Mutating a minibinder against a PaiB family regulator

The target was a PaiB family negative transcriptional regulator from Microbacteriaceae.

Target sequence: MWVNPLFESDALDGVGALIAANSLATIVAASPLRAAHLPLLLETGGDTAGPGHGTTAVLTGHVPRADPLAQAVLAGERLLCVFHGPRAYVSAGWYGGPGLPTYNFTVAHLSGRSELLGTDDLREHLVELIRTEESRKAPVDAGPWTIDATADARIDQLLPAVIGFRVVVDDARAKAKLGQNRTTEDRRSTIEHLAESPVAEHRAIATAMHASEAAPEPRKAGH

Starting binder sequence: MSRRYIYLYFRIFKSDGKYRLRITEILLDEDGNILRYRSRRIDKIKSKEEGLRIAEEVLEEYKEEYEILEIIEVSSSPRDLVFFVRLLRKKKR

Structure prediction before any mutation:
């Protein structure tokens, strides 16, 4: 089921978490068709309010000047930003009754017009990207790597080689296909099998399925 | 019984003659999975002291549900002042 997270605060939090854990987006421009794979950060709320009545959402990123996407950003084109979460094949052999195999997965699509960042905003984005990624890397051991004076100067040296941009999100769709229409028994069996997988991405789906266990059951069973 | 943590960053920096405050919240479970990510910026702050006051007010909002484990002033750049706050979800009654 596709959800519009711009109007549902819990759904927007889920999209934010998906983006933060999978920040390397597939980004598409249409005229002509071209794609890039670039990290994006989500910003919601704050002083930079956009149009509309839902929660304001903005993606920020940077692109190398040599990348084919750079011209789309310079032209202010509309971009589609795709964030892939984990995915796993689900065997029908894990069910207690009849069924067909499928893929469980999470994904978000965020789109809007692109706008250039000024130098100060581009620099802030680069710093925030590092800090966000460092927060994920080392929550328990050494603490985050810090930007010292040498690294600070190297960020300044990078600025001319990249173009900073934002996407003012005006259309968003998110989907989590996690077996919500299966019985509780079938979902729990699937979770157990995926949680034991040697593949980390399968275990991530088990975690996502477990977190969704409060979903209404049977939501569409027999109807 | 998954324990929940928040890593909360406040960054006070000067840009275009005005101070700005970046607030980034990362909610994690005990296995390090990100459950929520929020980042926002407050512009046109008059002074570093006002930025600190606003950051303290924001931090107070968390204390109802979370216990502060540590506050670290992280001076990581000649251009900004950064606080890292680690929060632990209080146990339910």
């Amino acid at each position: 089921m596709w959800v519009n997270p711009l109007f549902e605060s819990d759904a927007l939090d889920g999209v934010g978490a998906l983006i933060a854990a999978n920040s390397l987006a597939t980004i598409v421009a249409a005229s002509p068709l071209r794609a890039a794979h670039l990290p994006l950060l989500l910003e919601t709320g704050g002083d930079t309010a956009g149009p509309g009545h839902g929660t304001t959402a903005v993606l920020t990123g940077h692109v190398p000047r040599a990348d084919p996407l750079a011209q789309a950003v310079l032209a202010g084109e509309r971009l589609l930003c795709v964030f892939h979460g984990p995915r796993a094949y689900v065997s029908a052999g894990w069910y207690g009754g009849p069924g067909l195999p499928t893929y469980n997965f999470t994904v978000a699509h965020l789109s809007g017009r692109s706008e250039l960042l000024g130098t100060d905003d581009l620099r802030e984005h680069l710093v925030e990207l590092i800090r966000t990624e460092e927060s994920r890397k080392a929550p328990v051991d050494a603490g985050p790597w810090t930007i010292d004076a040498t690294a600070d100067a190297r960020i300044d040296q990078l600025l001319p080689a990249v173009i900073g941009f934002r996407v003012v999100v005006d259309d968003a769709r998110a989907k989590a296909k996690l077996g919500q229409n299966r019985t509780t028994e079938d979902r729990r069996s699937t979770i157990e099998h995926l949680a034991e997988s040697p593949v980390a991405e399968h275990r991530a789906i088990a975690t996502a399925m477990h977190a969704s266990e409060a979903a209404p059951e049977p939501r569409k069973a027999g109807h | 019984m998954s324990r929940r943590y928040i890593y909360l960053y406040f960054r006070i920096f000067k840009s275009d003659g005005k101070y700005r405050l970046r607030i980034t919240e990362i909610l994690l479970d005990e296995d390090g999975n990100i459950l929520r990510y929020r980042s926002r910026r407050i512009d046109k702050i008059k002074s570093k002291e006002e930025g600190l006051r606003i950051a303290e007010e924001v931090l107070e909002e968390y204390k109802e549900e979370y216990e502060i484990l540590e506050i670290i002033e992280v001076s990581s750049s000649p251009r900004d002042l950064v606080f890292f706050v680690r929060l632990l979800r209080k146990k339910k009654r």

All structures and binding changes here were computed by a model, not measured.

The first mutant, S76->Y/R79->F, was predicted to be damaging relative to the starting baseline. In a binder loop, Y76 gained contacts with target R131 and I147, but F79 lost the arginine's salt bridges to target D152 and D156. The lost charge pairing may have outweighed the new packing.

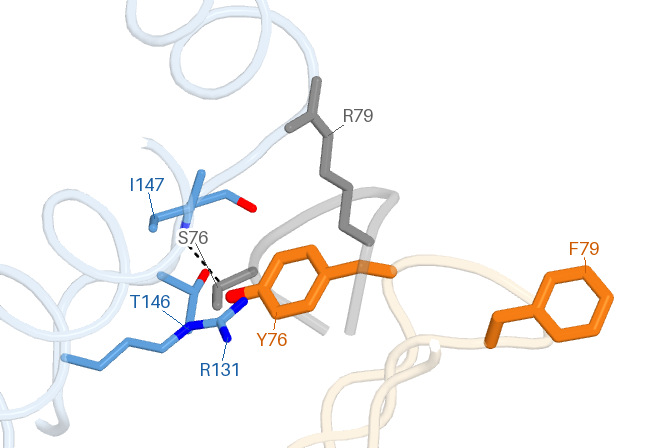
S76->Y/R79->F near target R131, T146 and I147, with old side chains gray, new ones orange and target residues blue. The close-ups each come from a single predicted structure, whose polar contacts are dashed; the text counts only contacts that most of the models share.

S15->A/R41->N/R79->I was predicted to be severely damaging. Binder S15 had hydrogen-bonded to target D120, while binder R41 had paired with target D121 and E124, and binder R79 with target D152 and D156. The mutant could not be placed reliably, but removing positive charges facing acidic patches was a plausible cause.

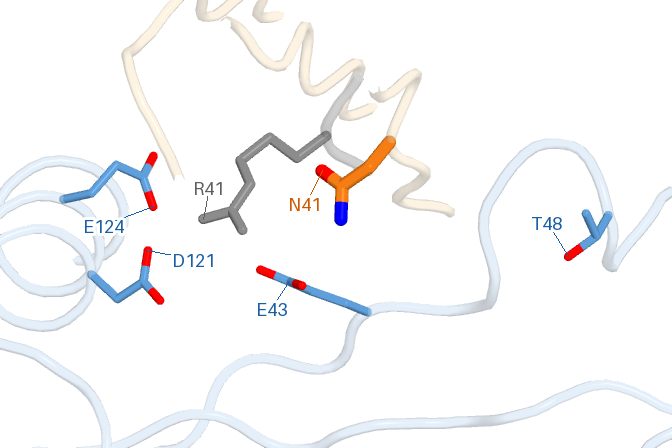
R41->N beside target E43, T48, D121 and E124.

The prediction for R11->Y/I34->L/R36->N was also damaging. Binder R11 had rested on target V127, binder I34 on target A17, A20 and R136, and binder R36 on target D13. With the new arrangement uncertain, no individual mutation could be blamed.

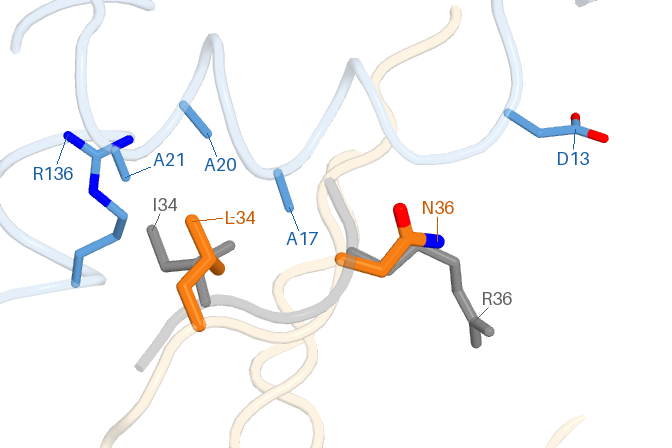
I34->L/R36->N among target D13, A17, A20 and R136.

S76->L was predicted to be advantageous and became the baseline. Neither residue at this loop position touched the target consistently. Elsewhere, binder T24 and Y37 gained contacts with target E128 as binder R22 lost its own, so the benefit may have been indirect.

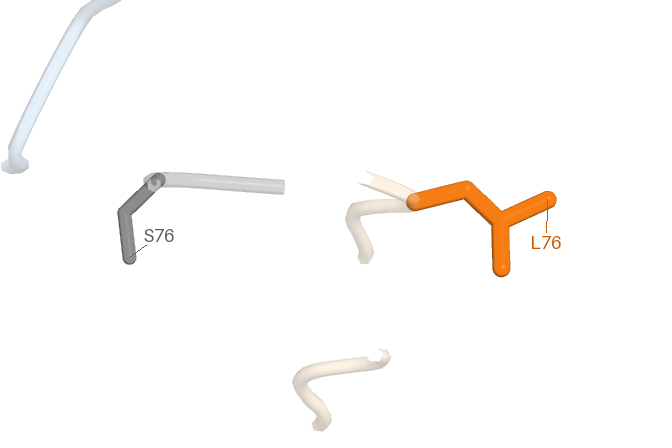
S76->L, with the old binder overlaid on the new pose and no target residue close enough to draw.

On this baseline, K44->E/E73->L/K92->Q was predicted to be highly damaging. The binder's loop lysines had no lasting target contacts, but its strand residue E73 had formed a salt bridge with target R131. Losing that pair may have mattered, although no dependable structure emerged to show it.

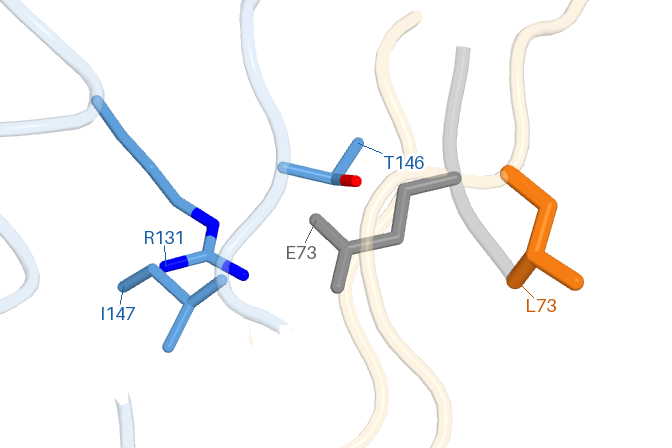
E73->L near target R131, T146 and I147.

Y37->F, on the binder's third strand, came out as damaging in the prediction. The ring still lay against target G16, A20 and T132, but the hydrogen bond to target E128 disappeared. Since phenylalanine lacks only tyrosine's hydroxyl, that polar group probably contributed.

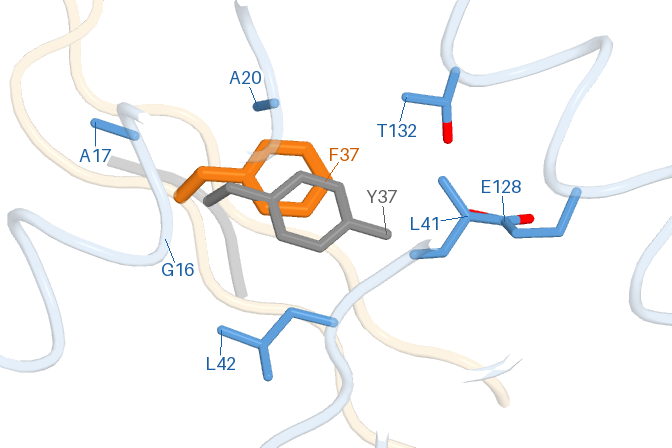
Y37->F among target G16, A20, E128 and T132.

Y9->L/I26->F/L35->I was predicted to be damaging. On the binder's first strand, L9 still touched target R131 but lost tyrosine's hydrogen bond to it and its packing against target E128. Binder F26 met target R136 instead of T132, while position 35 stayed peripheral.

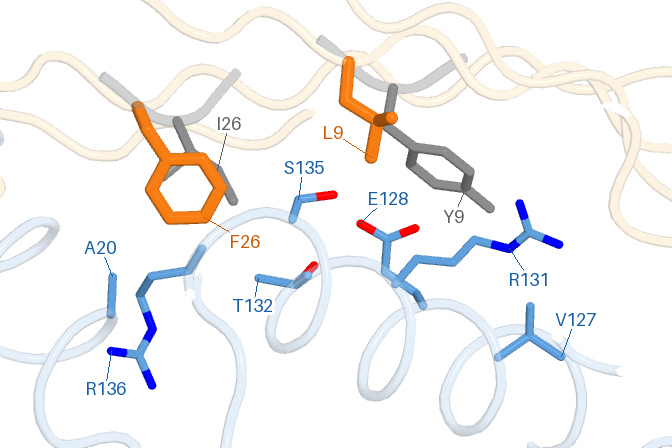
Y9->L/I26->F near target E128, R131, T132 and R136.

Alone, Y9->L was again predicted to be damaging. The same tyrosine contacts vanished, and binder T24 and Y37 again let go of target E128. The smaller, nonpolar leucine apparently could not replace an aromatic ring and hydroxyl against this charged helix.

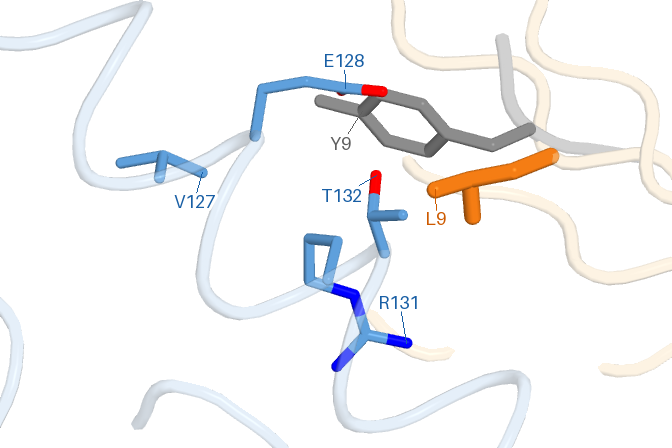
Y9->L beside target V127, E128, R131 and T132.

The model rated I26->A/R41->H/R79->N strongly damaging and could not settle on its placement. Binder I26 had touched target T132, and binder R79 now merely sat near the like-charged target R123. Binder R41 had held salt bridges to target D121 and E124, which a shorter, mostly neutral histidine would struggle to keep.

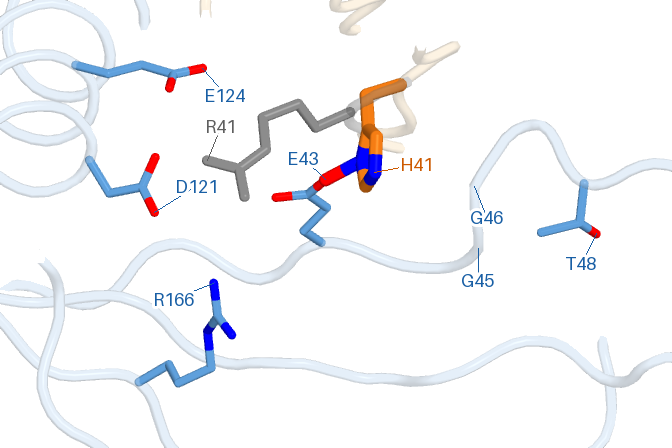
R41->H near target E43, D121, E124 and R166.

Y7->K/I42->L was predicted to be highly advantageous, and both strand mutations entered the baseline. Binder K7 only grazed target S135, where tyrosine had packed, and position 42 had no persistent contact before or after. Binder Y9 now reached target S135, and binder R11 traded its proximity to target R123 for a salt bridge with target E124. Better charge pairing may explain the gain, though neither mutation was tested alone.

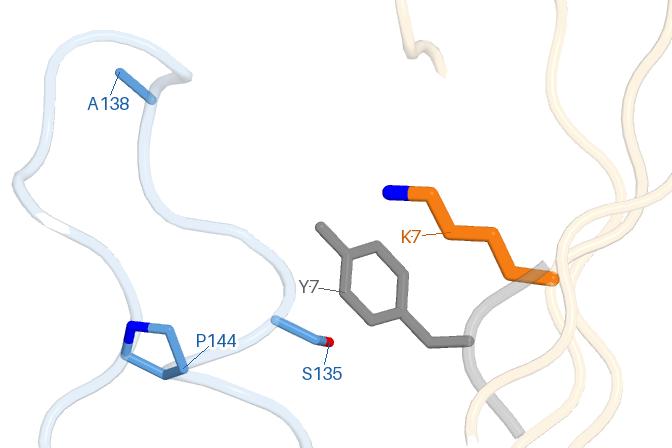
Y7->K near target S135, A138 and P144.

Against that baseline, Y9->L/I26->F was predicted to be very damaging. Binder L9 kept target R131 but lost S135, while binder F26 reached target T132, S135 and R136 from a previously unengaged position. The added packing evidently did not compensate, consistent with the earlier cost of replacing Y9.

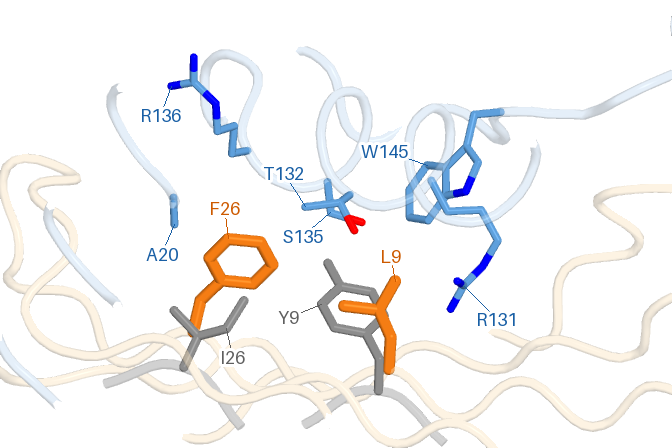
Y9->L/I26->F among target R131, T132, S135 and R136.

For E70->Y, on the binder's fourth strand, the predicted effect was damaging. Tyrosine added a hydrogen bond to the backbone of target V140, where glutamate had no regular partner. However, binder Y9 and R11 lost contacts along the target helix spanning E124 to S135, suggesting a gain at the edge paid for at the centre.

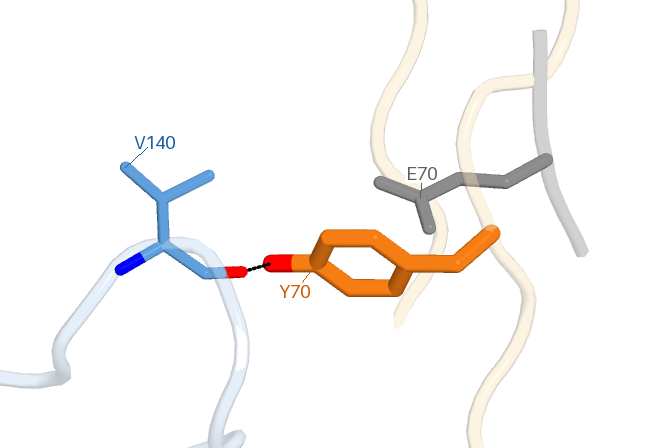
E70->Y beside target V140.

P78->D/R93->N was predicted to be damaging too. Binder P78 had nestled against target I147, D148 and D152, whereas aspartate made no stable contact, and position 93 stayed unengaged. Exchanging a rigid ring for a negative charge beside acidic residues probably disfavored this loop.

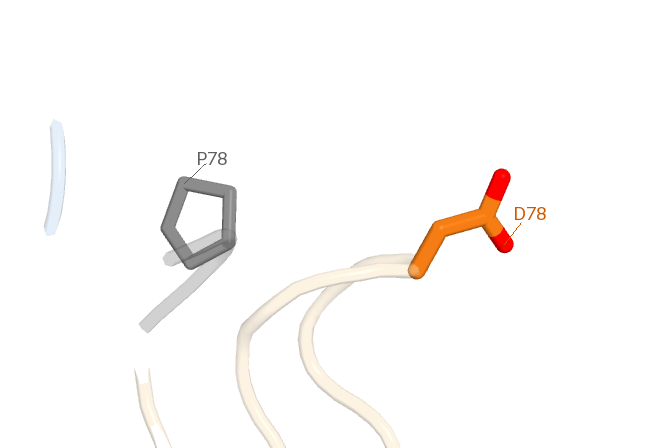
P78->D, with the old binder overlaid on the new pose and no target residue close enough to draw.

I26->F/V74->E/D80->E was computed to be damaging. From positions with little or no previous contact, binder F26 met target T132 and S135, and both new glutamates paired with target R131. Yet the binder shifted, and its L76 lost packing on target V127 and a backbone hydrogen bond to target I147, perhaps cancelling those gains.

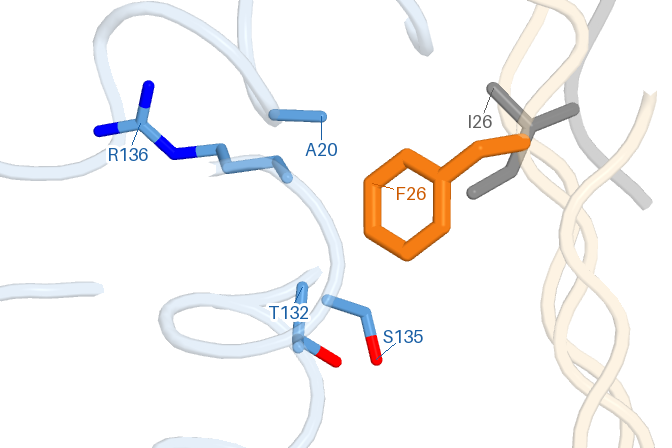
I26->F near target A20, T132, S135 and R136.

T24->I/R41->H/R93->L was predicted to be severely damaging. Binder I24 touched target E128 without threonine's hydrogen bond. Binder H41 exchanged the salt bridges to target D121 and E124 for hydrogen bonds to target E43 and D47, while position 93 remained out of contact. Weaker polar pairing with the acidic helix was a likely cause.

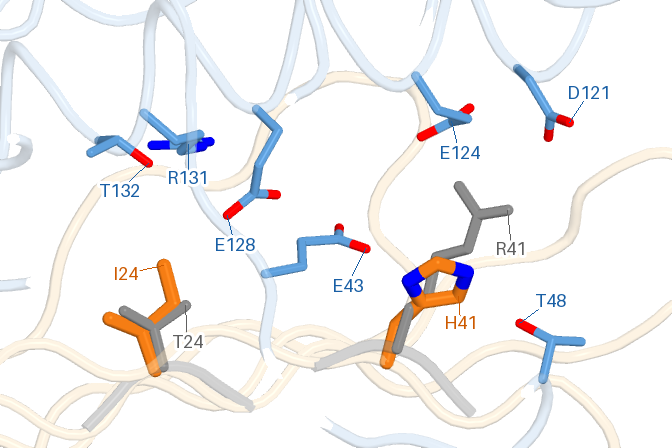
T24->I/R41->H near target E43, D121, E124 and E128.

S15->I/V74->E/R86->V was predicted to be advantageous and was carried forward. Binder I15 packed against target D120, which serine had only brushed. Binder E74 came just within reach of target P144, and position 86 stayed uninvolved. Binder I34, S77 and F83 also gained packing, so the benefit could not be assigned to one mutation.

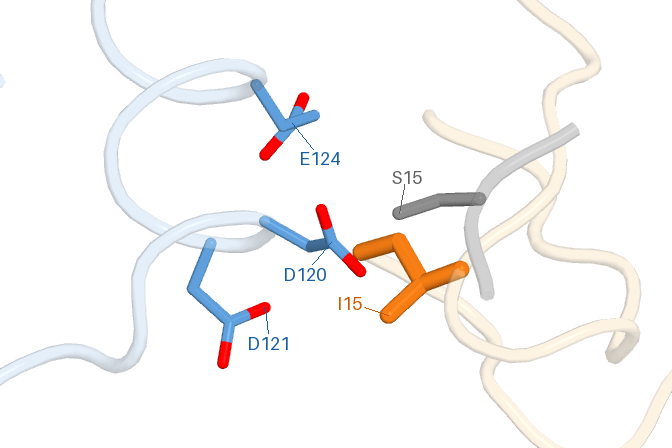
S15->I beside target D120, D121 and E124.

D80->E was predicted to be strongly damaging. Either acid in this binder loop only skimmed target V127. Elsewhere, binder R41 lost its salt bridge to target E124 while binder R20 gained one, so the contacts did not readily explain so large an effect.

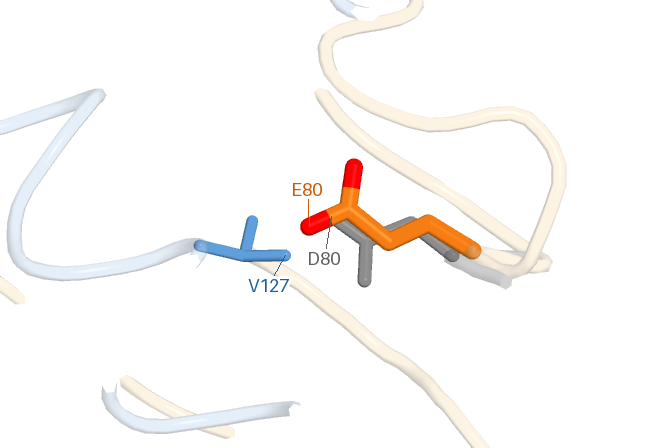
D80->E beside target V127.

The model judged R40->K/E70->Y damaging. On the binder's third strand, K40 lay against target G46 rather than G45, and position 70 had no sustained contact with either side chain. These small differences left the result unexplained.

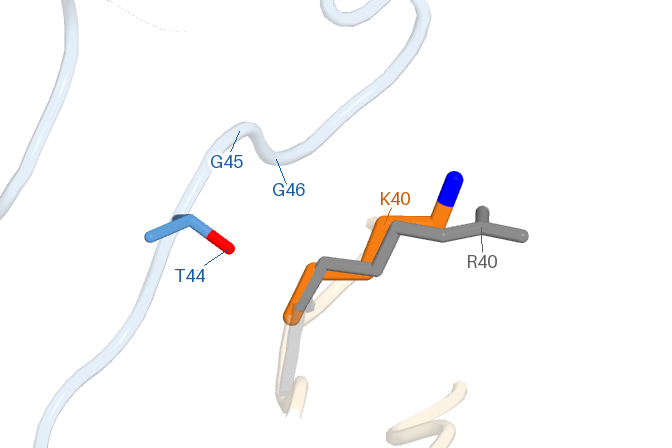
R40->K near target T44, G45 and G46.

The best design carried Y7->K/S15->I/I42->L/V74->E/S76->L/R86->V, a combination predicted to be highly advantageous over the start.

Final binder sequence: MSRRYIKLYFRIFKIDGKYRLRITEILLDEDGNILRYRSRRLDKIKSKEEGLRIAEEVLEEYKEEYEILEIIEESLSPRDLVFFVVLLRKKKR

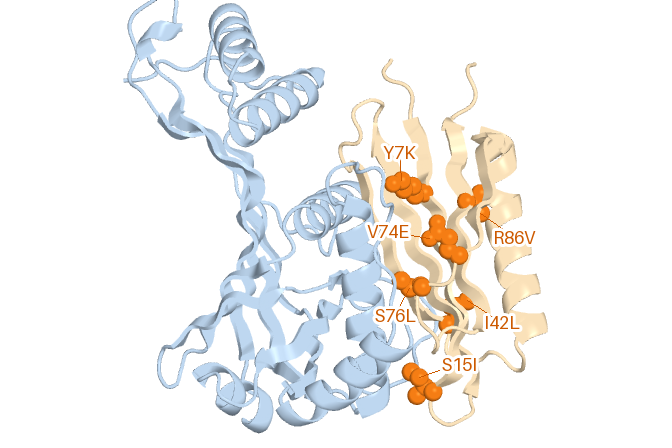
The final complex, with the target pale blue, the binder pale orange and side chains that differ from the start as orange spheres.

The predictions favored a binder sheet that met the target's acidic helix with long, positive side chains: binder R11, R22 and R41 facing target D121, E124 and E128. They also favored hydroxyl-bearing residues nearby, with single mutants supporting tyrosine at binder positions 9 and 37, and weaker evidence supporting threonine at 24. At the edges, binder I15 and I34 supplied nonpolar packing, and the binder's third strand made backbone hydrogen bonds to target T44 and D47.

In the binder loop facing target I147, the predictions favored leucine at 76, proline at 78, aspartate rather than glutamate at 80, and arginine at 79 to pair with target D152 and D156. Binder K7 and L42 were favored as a pair. Every mutant that replaced binder R41 or R79, or put phenylalanine at 26, was disfavored, though each also carried other mutations. Above all, the predictions argued against adding new contacts at the expense of the existing salt bridges and hydrogen bonds.